# Nanobody design review: an HTH arsR-type domain-containing protein from Methanobacterium

Target sequence: MTVVLRELLGDSTKLSVLEELIERWGEPLTVDEIASISEVPVDVARDHLRELEAIGIVVASDEKYTLNKRDERAKALQILENEEYVRIAENSLKS

Starting nanobody, numbered sequentially along the chain: EVQLVESGGGLVQAGGSLRLSCVASGITSGRYHIAWYRQPPGNERDWVATITTLITSYADSVKGRFTVSRDNAKNTLYLQMNSLEPEDTATYYCWDIKRDIWGQGTLVTVSS

Modelled complex:
């Protein structure tokens, strides 16, 4: 599964986790579900989710994690992801 | 297995309207990030529109005439095409960008 922001921000497991949460905009997910969809080990996903919760871009409730839709950084990342989707889509067939 | 199926193509007169559908099956997520492309006869595929979580984006050639929408309950994306022109004649495809999966396409023919 492609990390859309990787050319702009580089590859990292934290970016993989964060991007999948952005794409599911407000869908609450367990650590196991997040690890599965982002294709990272569960322990790695858990550590990333705790870090993201600590800075407030992710919210935890009932053992599930949700992107904080009110966070301006989450909104900015969604805009950046959209622009990269458009760039990839517009240029994918020209290479 | 993940599949995308386009439908709704057909023959339409210039100035007319048509609504295409893209149905996703076998996918439980990722339905927000689909691109529409078209391939005019004898030409390469061109990007038409992209729908992400909260944003839709359009190629300049279709802005104001085409609208993308979604029905999450049906896992279906729509491309509403209005004010059709002969230059819109193409096979229209939907593409799941992250999974790199294409539909089989649906033909739209716009006659003058």
């Amino acid at each position: 599964m492609t990390v859309v922001l990787r050319e702009l921000l580089g590859d990292s497991t934290k970016l993989s986790v964060l991007e999948e949460l952005i794409e599911r905009w407000g869908e609450p997910l367990t650590v196991d579900e997040i690890a599965s969809i982002s294709e990272v080990p569960v322990d790695v996903a858990r550590d990333h989710l705790r870090e993201l919760e600590a800075i407030g871009i992710v919210v935890a409730s009932d053992e599930k994690y949700t992107l904080n839709k009110r966070d301006e950084r989450a909104k900015a990342l969604q805009i950046l992801e959209n622009e990269e989707y458009v760039r990839i889509a517009e240029n994918s067939l020209k290479s | 297995e993940v599949q995308l199926v386009e439908s709704g193509g057909g023959l339409v007169q210039a100035g007319g309207s048509l609504r295409l559908s893209c149905v996703a099956s076998g996918i439980t997520s990722g339905r927000y990030h689909i691109a529409w492309y078209r391939q005019p006869p004898g030409n390469e595929r061109d990007w038409v529109a992209t729908i992400t979580t909260l944003i839709t984006s359009y190629a300049d050639s279709v802005k104001g005439r085409f609208t993308v929408s979604r029905d999450n309950a049906k896992n279906t994306l729509y491309l509403q095409m209005n004010s059709l022109e002969p230059e819109d004649t193409a096979t229209y495809y939907c593409w799941d960008i992250k999974r790199d999966i294409w539909g089989q396409g649906t033909l739209v023919t716009v006659s003058s």

Every structure and outcome here comes from computation, and no affinity has been measured.

## 1. S29D and G30W

The CDR1 swaps S29D and G30W are predicted to be tolerated, with no clear change from the starting design. Binder position 29 trades a hydrogen bond to target R24 for a salt bridge, while W30 finds no lasting partner. The charge pair may repay little more than the cost of shedding water. The starting design remains the template.

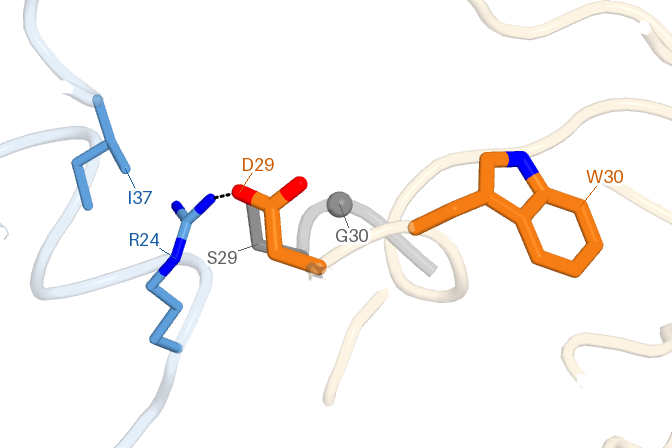
S29D and G30W near target R24 and I37, with old side chains in gray, new ones in orange and target residues in blue. The close-ups each come from a single predicted structure, whose polar contacts are dashed; only those that persist from model to model count as bonds in the text.

## 2. I97L

In CDR3, I97L brings a predicted gain. Isoleucine rests against target Y85 alone, whereas leucine also reaches target T2 and I88. The two side chains are the same size, so leucine's more distant branch point probably fits this largely nonpolar patch better. This mutant becomes the template.

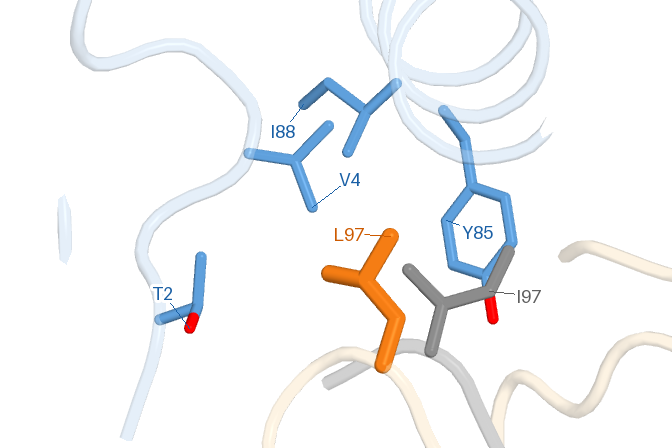
I97L beside target T2, V4, Y85 and I88.

## 3. H33D and S57K

With H33D in CDR1 and S57K in CDR2, predicted affinity rises. Binder S57 only grazes the target, but the longer K57 lies against target V86 and forms a salt bridge with E90. Binder D33 keeps histidine's contacts with target Y85, loses the one with E23 and sits near the like charge of E81. Lysine looks the likelier contributor, although the swaps are not separated. Both enter the template.

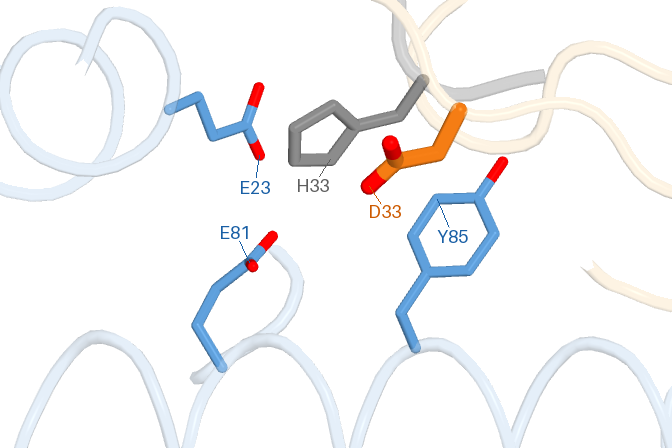
H33D among target E23, E81 and Y85.

## 4. L54Y and K57D

Pairing L54Y with K57D in CDR2 gives a large predicted loss. The complex cannot be modelled reliably, so the new contacts are unknown. Aspartate could repel target E90, the lysine's former partner, and tyrosine may be too bulky for leucine's place against target Q78, I79 and N82. Neither swap is kept.

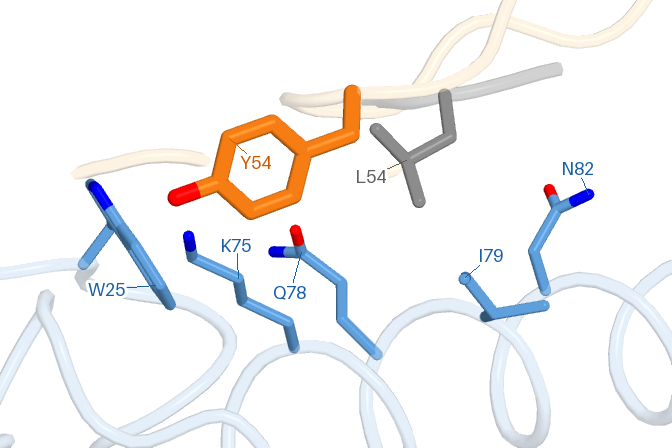
L54Y with target W25, Q78, I79 and N82.

## 5. T50M and W95Y

The mutant carrying T50M in CDR2 and W95Y in CDR3 shows a predicted loss. Binder M50 keeps threonine's contacts with target Y85 and V86 and adds A89, while binder Y95 loses tryptophan's hold on target S92. Either the smaller ring or crowding by methionine could be responsible. The template stands.

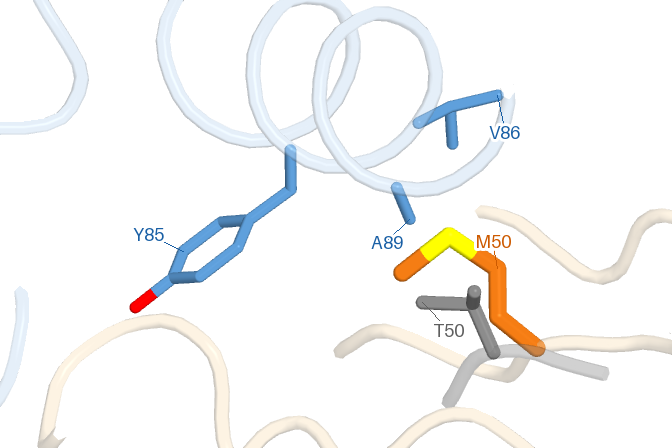
T50M beside target Y85, V86 and A89.

## 6. D33Y and L97I

Combining D33Y with the reversion L97I leaves predicted affinity about level. Binder Y33 lies against target E23 and Y85 and removes the like-charge pairing with E81. Binder I97 keeps target Y85 and I88 but exchanges T2 for A89. Since leucine outperforms isoleucine in mutant 2, a benefit from tyrosine may be offsetting the reversion. The template keeps D33 and L97.

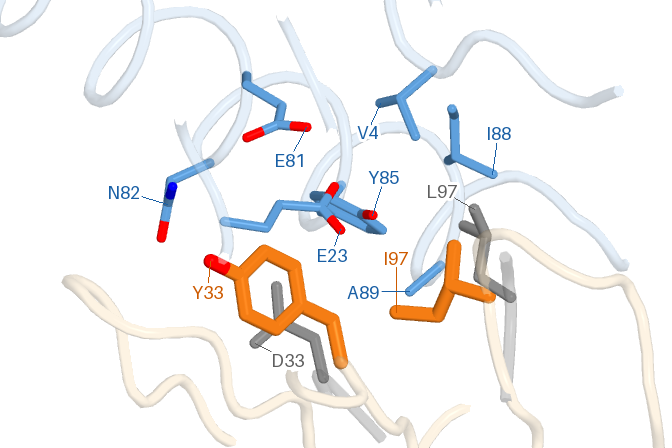
D33Y and L97I with target E23, E81, Y85, I88 and A89.

## 7. G30K and T56K

Together, G30K in CDR1 and T56K in CDR2 are predicted to be advantageous. Like the residues they replace, neither lysine holds a persistent target contact, so direct interactions do not explain the result. Elsewhere, binder T28 and S29 gain hydrogen bonds to target R24 and E23, respectively, while binder K98 loses its salt bridge to target E19. A shift in CDR1, or general attraction to this glutamate-rich surface, may account for the gain. Both swaps are carried forward.

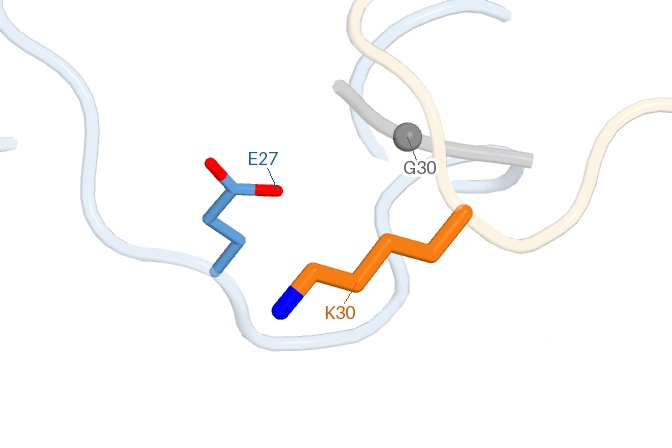
G30K near target E27.

## 8. T52Y and K57W

With the CDR2 swaps T52Y and K57W, predicted affinity falls sharply. No trustworthy arrangement of the complex emerges. In the template, binder T52 hydrogen-bonds to target N82 and nestles against Y85, where tyrosine may not fit comfortably. Tryptophan also cannot replace lysine's salt bridge to target E90. Both swaps are dropped.

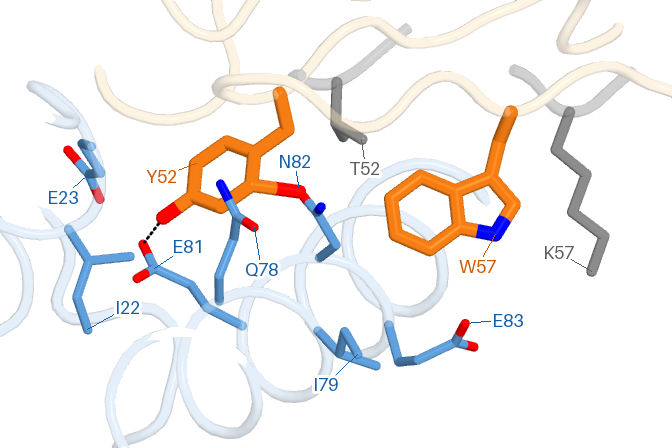
T52Y and K57W with target E23, Q78, E81, N82 and E83.

## 9. T50N and D96N

T50N, joined by D96N in CDR3, is predicted to be severely damaging. Binder N50 gains a hydrogen bond to the backbone of target V86 but loses contact with Y85. Position 96 only brushes the target before and after, though binder R99 loses a salt bridge to target E23. Asparagine may be too polar for threonine's niche, or D96 may help shape CDR3. The template is unchanged.

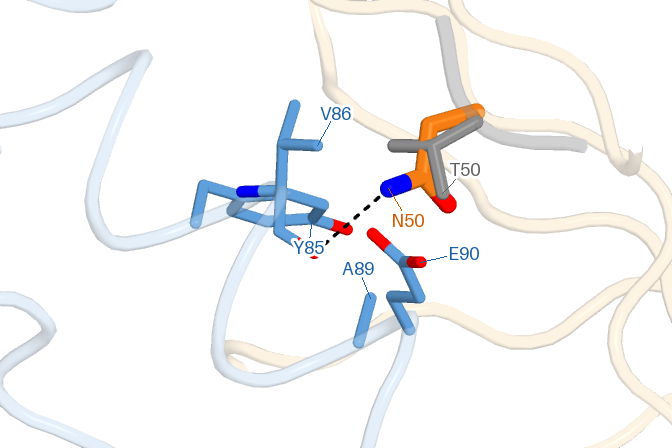
T50N beside target Y85, V86, A89 and E90.

## 10. R31G

The CDR1 swap R31G produces a predicted loss. Arginine lies against target W25, a contact that glycine has no side chain to make. Binder S29 and K98 also lose their polar links to target E23, suggesting that R31 helps position the neighboring loops as well as covering the aromatic ring. The template retains R31.

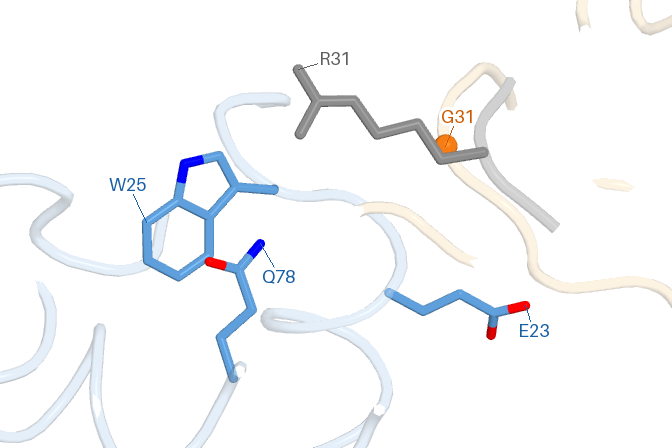
R31G with target E23, W25 and Q78.

## 11. Y32E and T50N

When Y32E in CDR1 accompanies T50N, the predicted loss is large. Binder N50 still touches target Y85 and V86, and position 32 still only skims target E23, but binder T28 and S29 lose their hydrogen bonds to the target. Added negative charge near target E23 may displace CDR1. The steep loss shared with mutant 9 casts suspicion on T50N without isolating it. Neither swap is adopted.

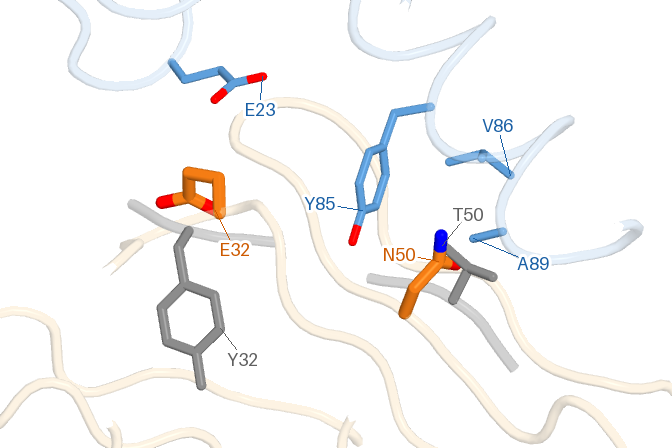
Y32E and T50N with target E23, Y85, V86 and A89.

## 12. L54S

L54S alone lowers predicted affinity. Serine keeps the backbone hydrogen bond with target N82 and bonds to it through its hydroxyl too, but gives up leucine's packing against target Q78, I79 and N82. The polar bond apparently cannot make up for the lost surface coverage. L54 stays in the template.

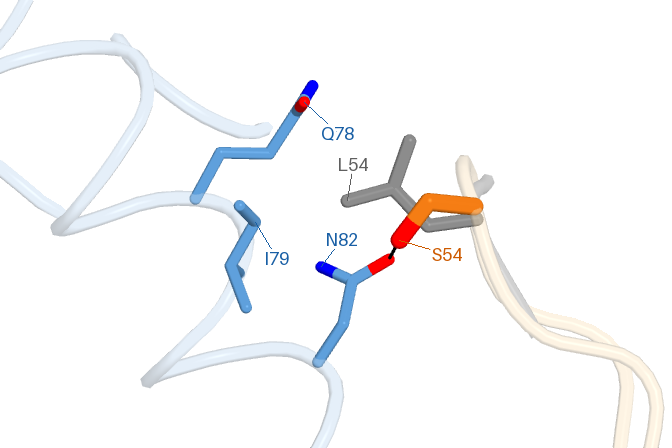
L54S beside target Q78, I79 and N82.

## 13. T52A

T52A is predicted to be damaging. Alanine still touches target N82, but loses both threonine's hydrogen bond to it and the contact with target Y85. Threonine probably suits this spot because it offers a hydroxyl and a methyl group in little space. The template keeps it.

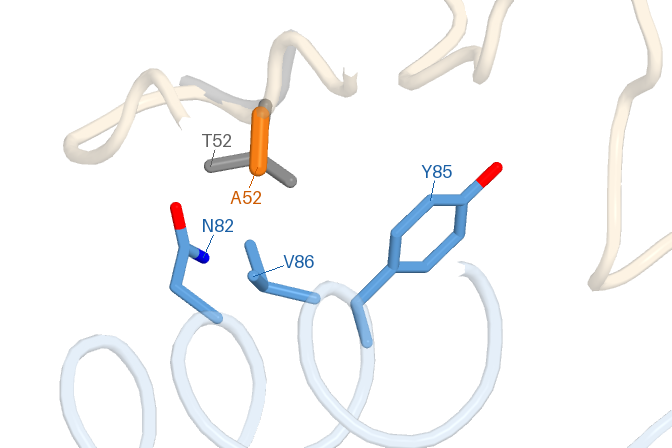
T52A beside target N82, Y85 and V86.

## 14. S29M and R99F

Predicted affinity falls with S29M in CDR1 and R99F in CDR3. Binder M29 finds new contacts at target R24, L29, E33 and I37, while binder F99 scarcely reaches the target. Both the serine's hydrogen bond and the arginine's salt bridge to target E23 disappear. Those links may be worth more than the new packing and the removal of a positive charge near target R24. The mutant is set aside.

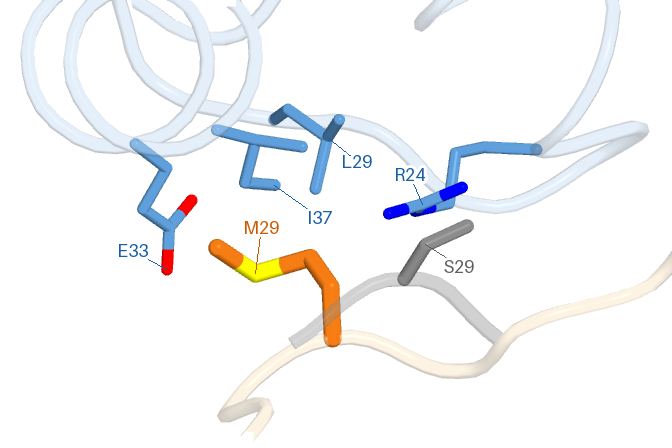
S29M near target R24, L29, E33 and I37, with the old binder overlaid on the new pose.

## 15. T52Y

On its own, T52Y causes a large predicted loss. Tyrosine keeps touching target N82 and Y85 and extends to E23 and E81, hydrogen-bonding to E81 instead of N82. Meanwhile, binder T28 and S29 lose their hydrogen bonds to the target, suggesting that the ring fits only by disturbing CDR1. This swap could by itself explain mutant 8, leaving the effect of K57W unknown. T52 is retained.

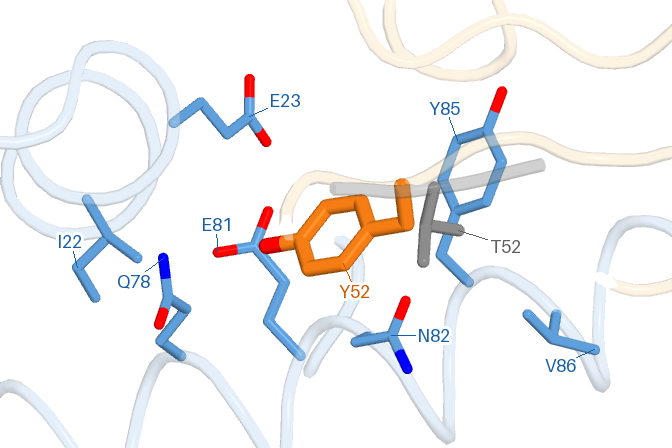
T52Y among target E23, E81, N82 and Y85.

## 16. Y32H and L97I

Y32H together with L97I gives a predicted loss. Binder I97 keeps only its packing against target Y85, losing T2, I88 and a backbone hydrogen bond with Y85. Binder H32 lacks even tyrosine's faint contact with target E23, and binder S29 lets go of that glutamate too. The result agrees with the preference for leucine in mutant 2, though histidine may share the cost. The template stays as it is.

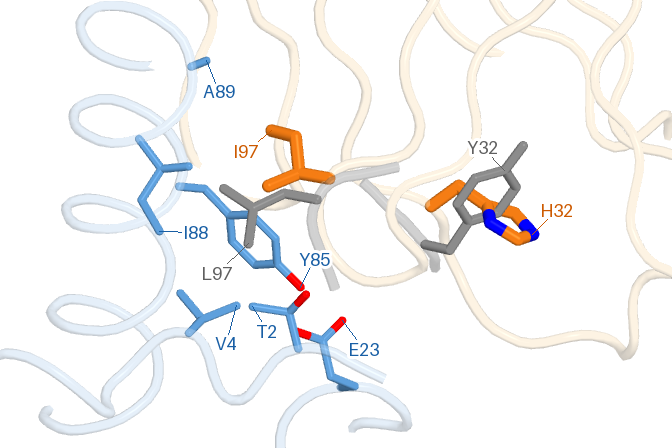
Y32H and L97I with target T2, E23, Y85 and I88.

## 17. L54V

With L54V, predicted affinity falls. Valine preserves the contacts with target Q78 and N82 but no longer reaches I79, and binder S29 loses its hydrogen bond to target E23. Taken with L54S, this suggests that position 54 needs leucine's length as well as its nonpolar character. The swap is not kept.

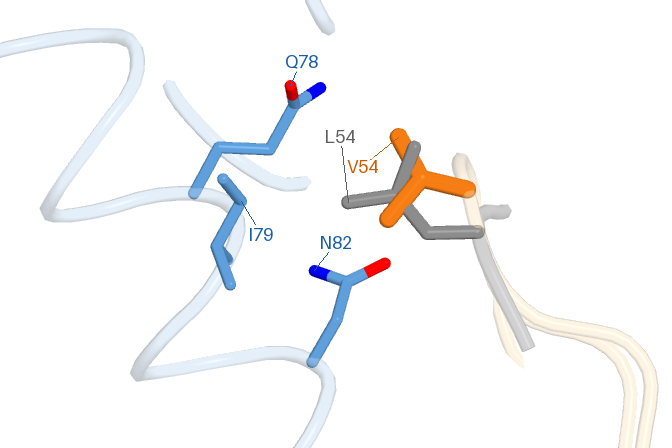
L54V beside target Q78, I79 and N82.

## The final design

The best design is mutant 7, which carries G30K, H33D, T56K, S57K and I97L. It shows a large predicted gain over the start, and its interface is modelled with confidence.

Final sequence: EVQLVESGGGLVQAGGSLRLSCVASGITSKRYDIAWYRQPPGNERDWVATITTLIKKYADSVKGRFTVSRDNAKNTLYLQMNSLEPEDTATYYCWDLKRDIWGQGTLVTVSS

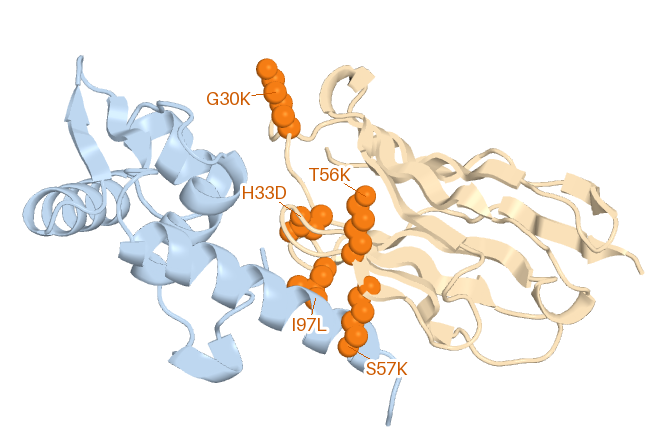
The final complex, with the target in pale blue, the binder in pale orange and side chains that differ from the start as orange spheres.

## What this target wants from a binder

Along the target's helical stretch from Q78 to S92, the predictions favor closely fitted side chains. Single swaps support leucine at binder position 97 against target T2, Y85 and I88, leucine at 54 reaching target I79, and threonine at 52 bonding to target N82. Paired swaps point less firmly to threonine at 50 against target Y85 and V86, lysine at 57 opposite target E90, and tryptophan at 95 against target S92. Binder framework residues Y37, R45, W47 and W102 cover the end of this stretch and target L93, but remain untested.

Around target E20 and E23, the predictions favor positive charges and hydrogen-bond donors. Binder S29, K98 and R99 converge on target E23, and binder R31 covers target W25. Of these four, only R31 is tested alone. Lysines at binder positions 30 and 56 are favored as a pair despite making no stable contact.

The predictions argue against alanine or tyrosine at binder position 52, shorter side chains at 54 and glycine at 31. On paired evidence only, they also discourage asparagine at 50 and acids at 32 or 57. Extra contacts alone are a poor guide, since several mutants reach more of the target at one position while predicted affinity falls.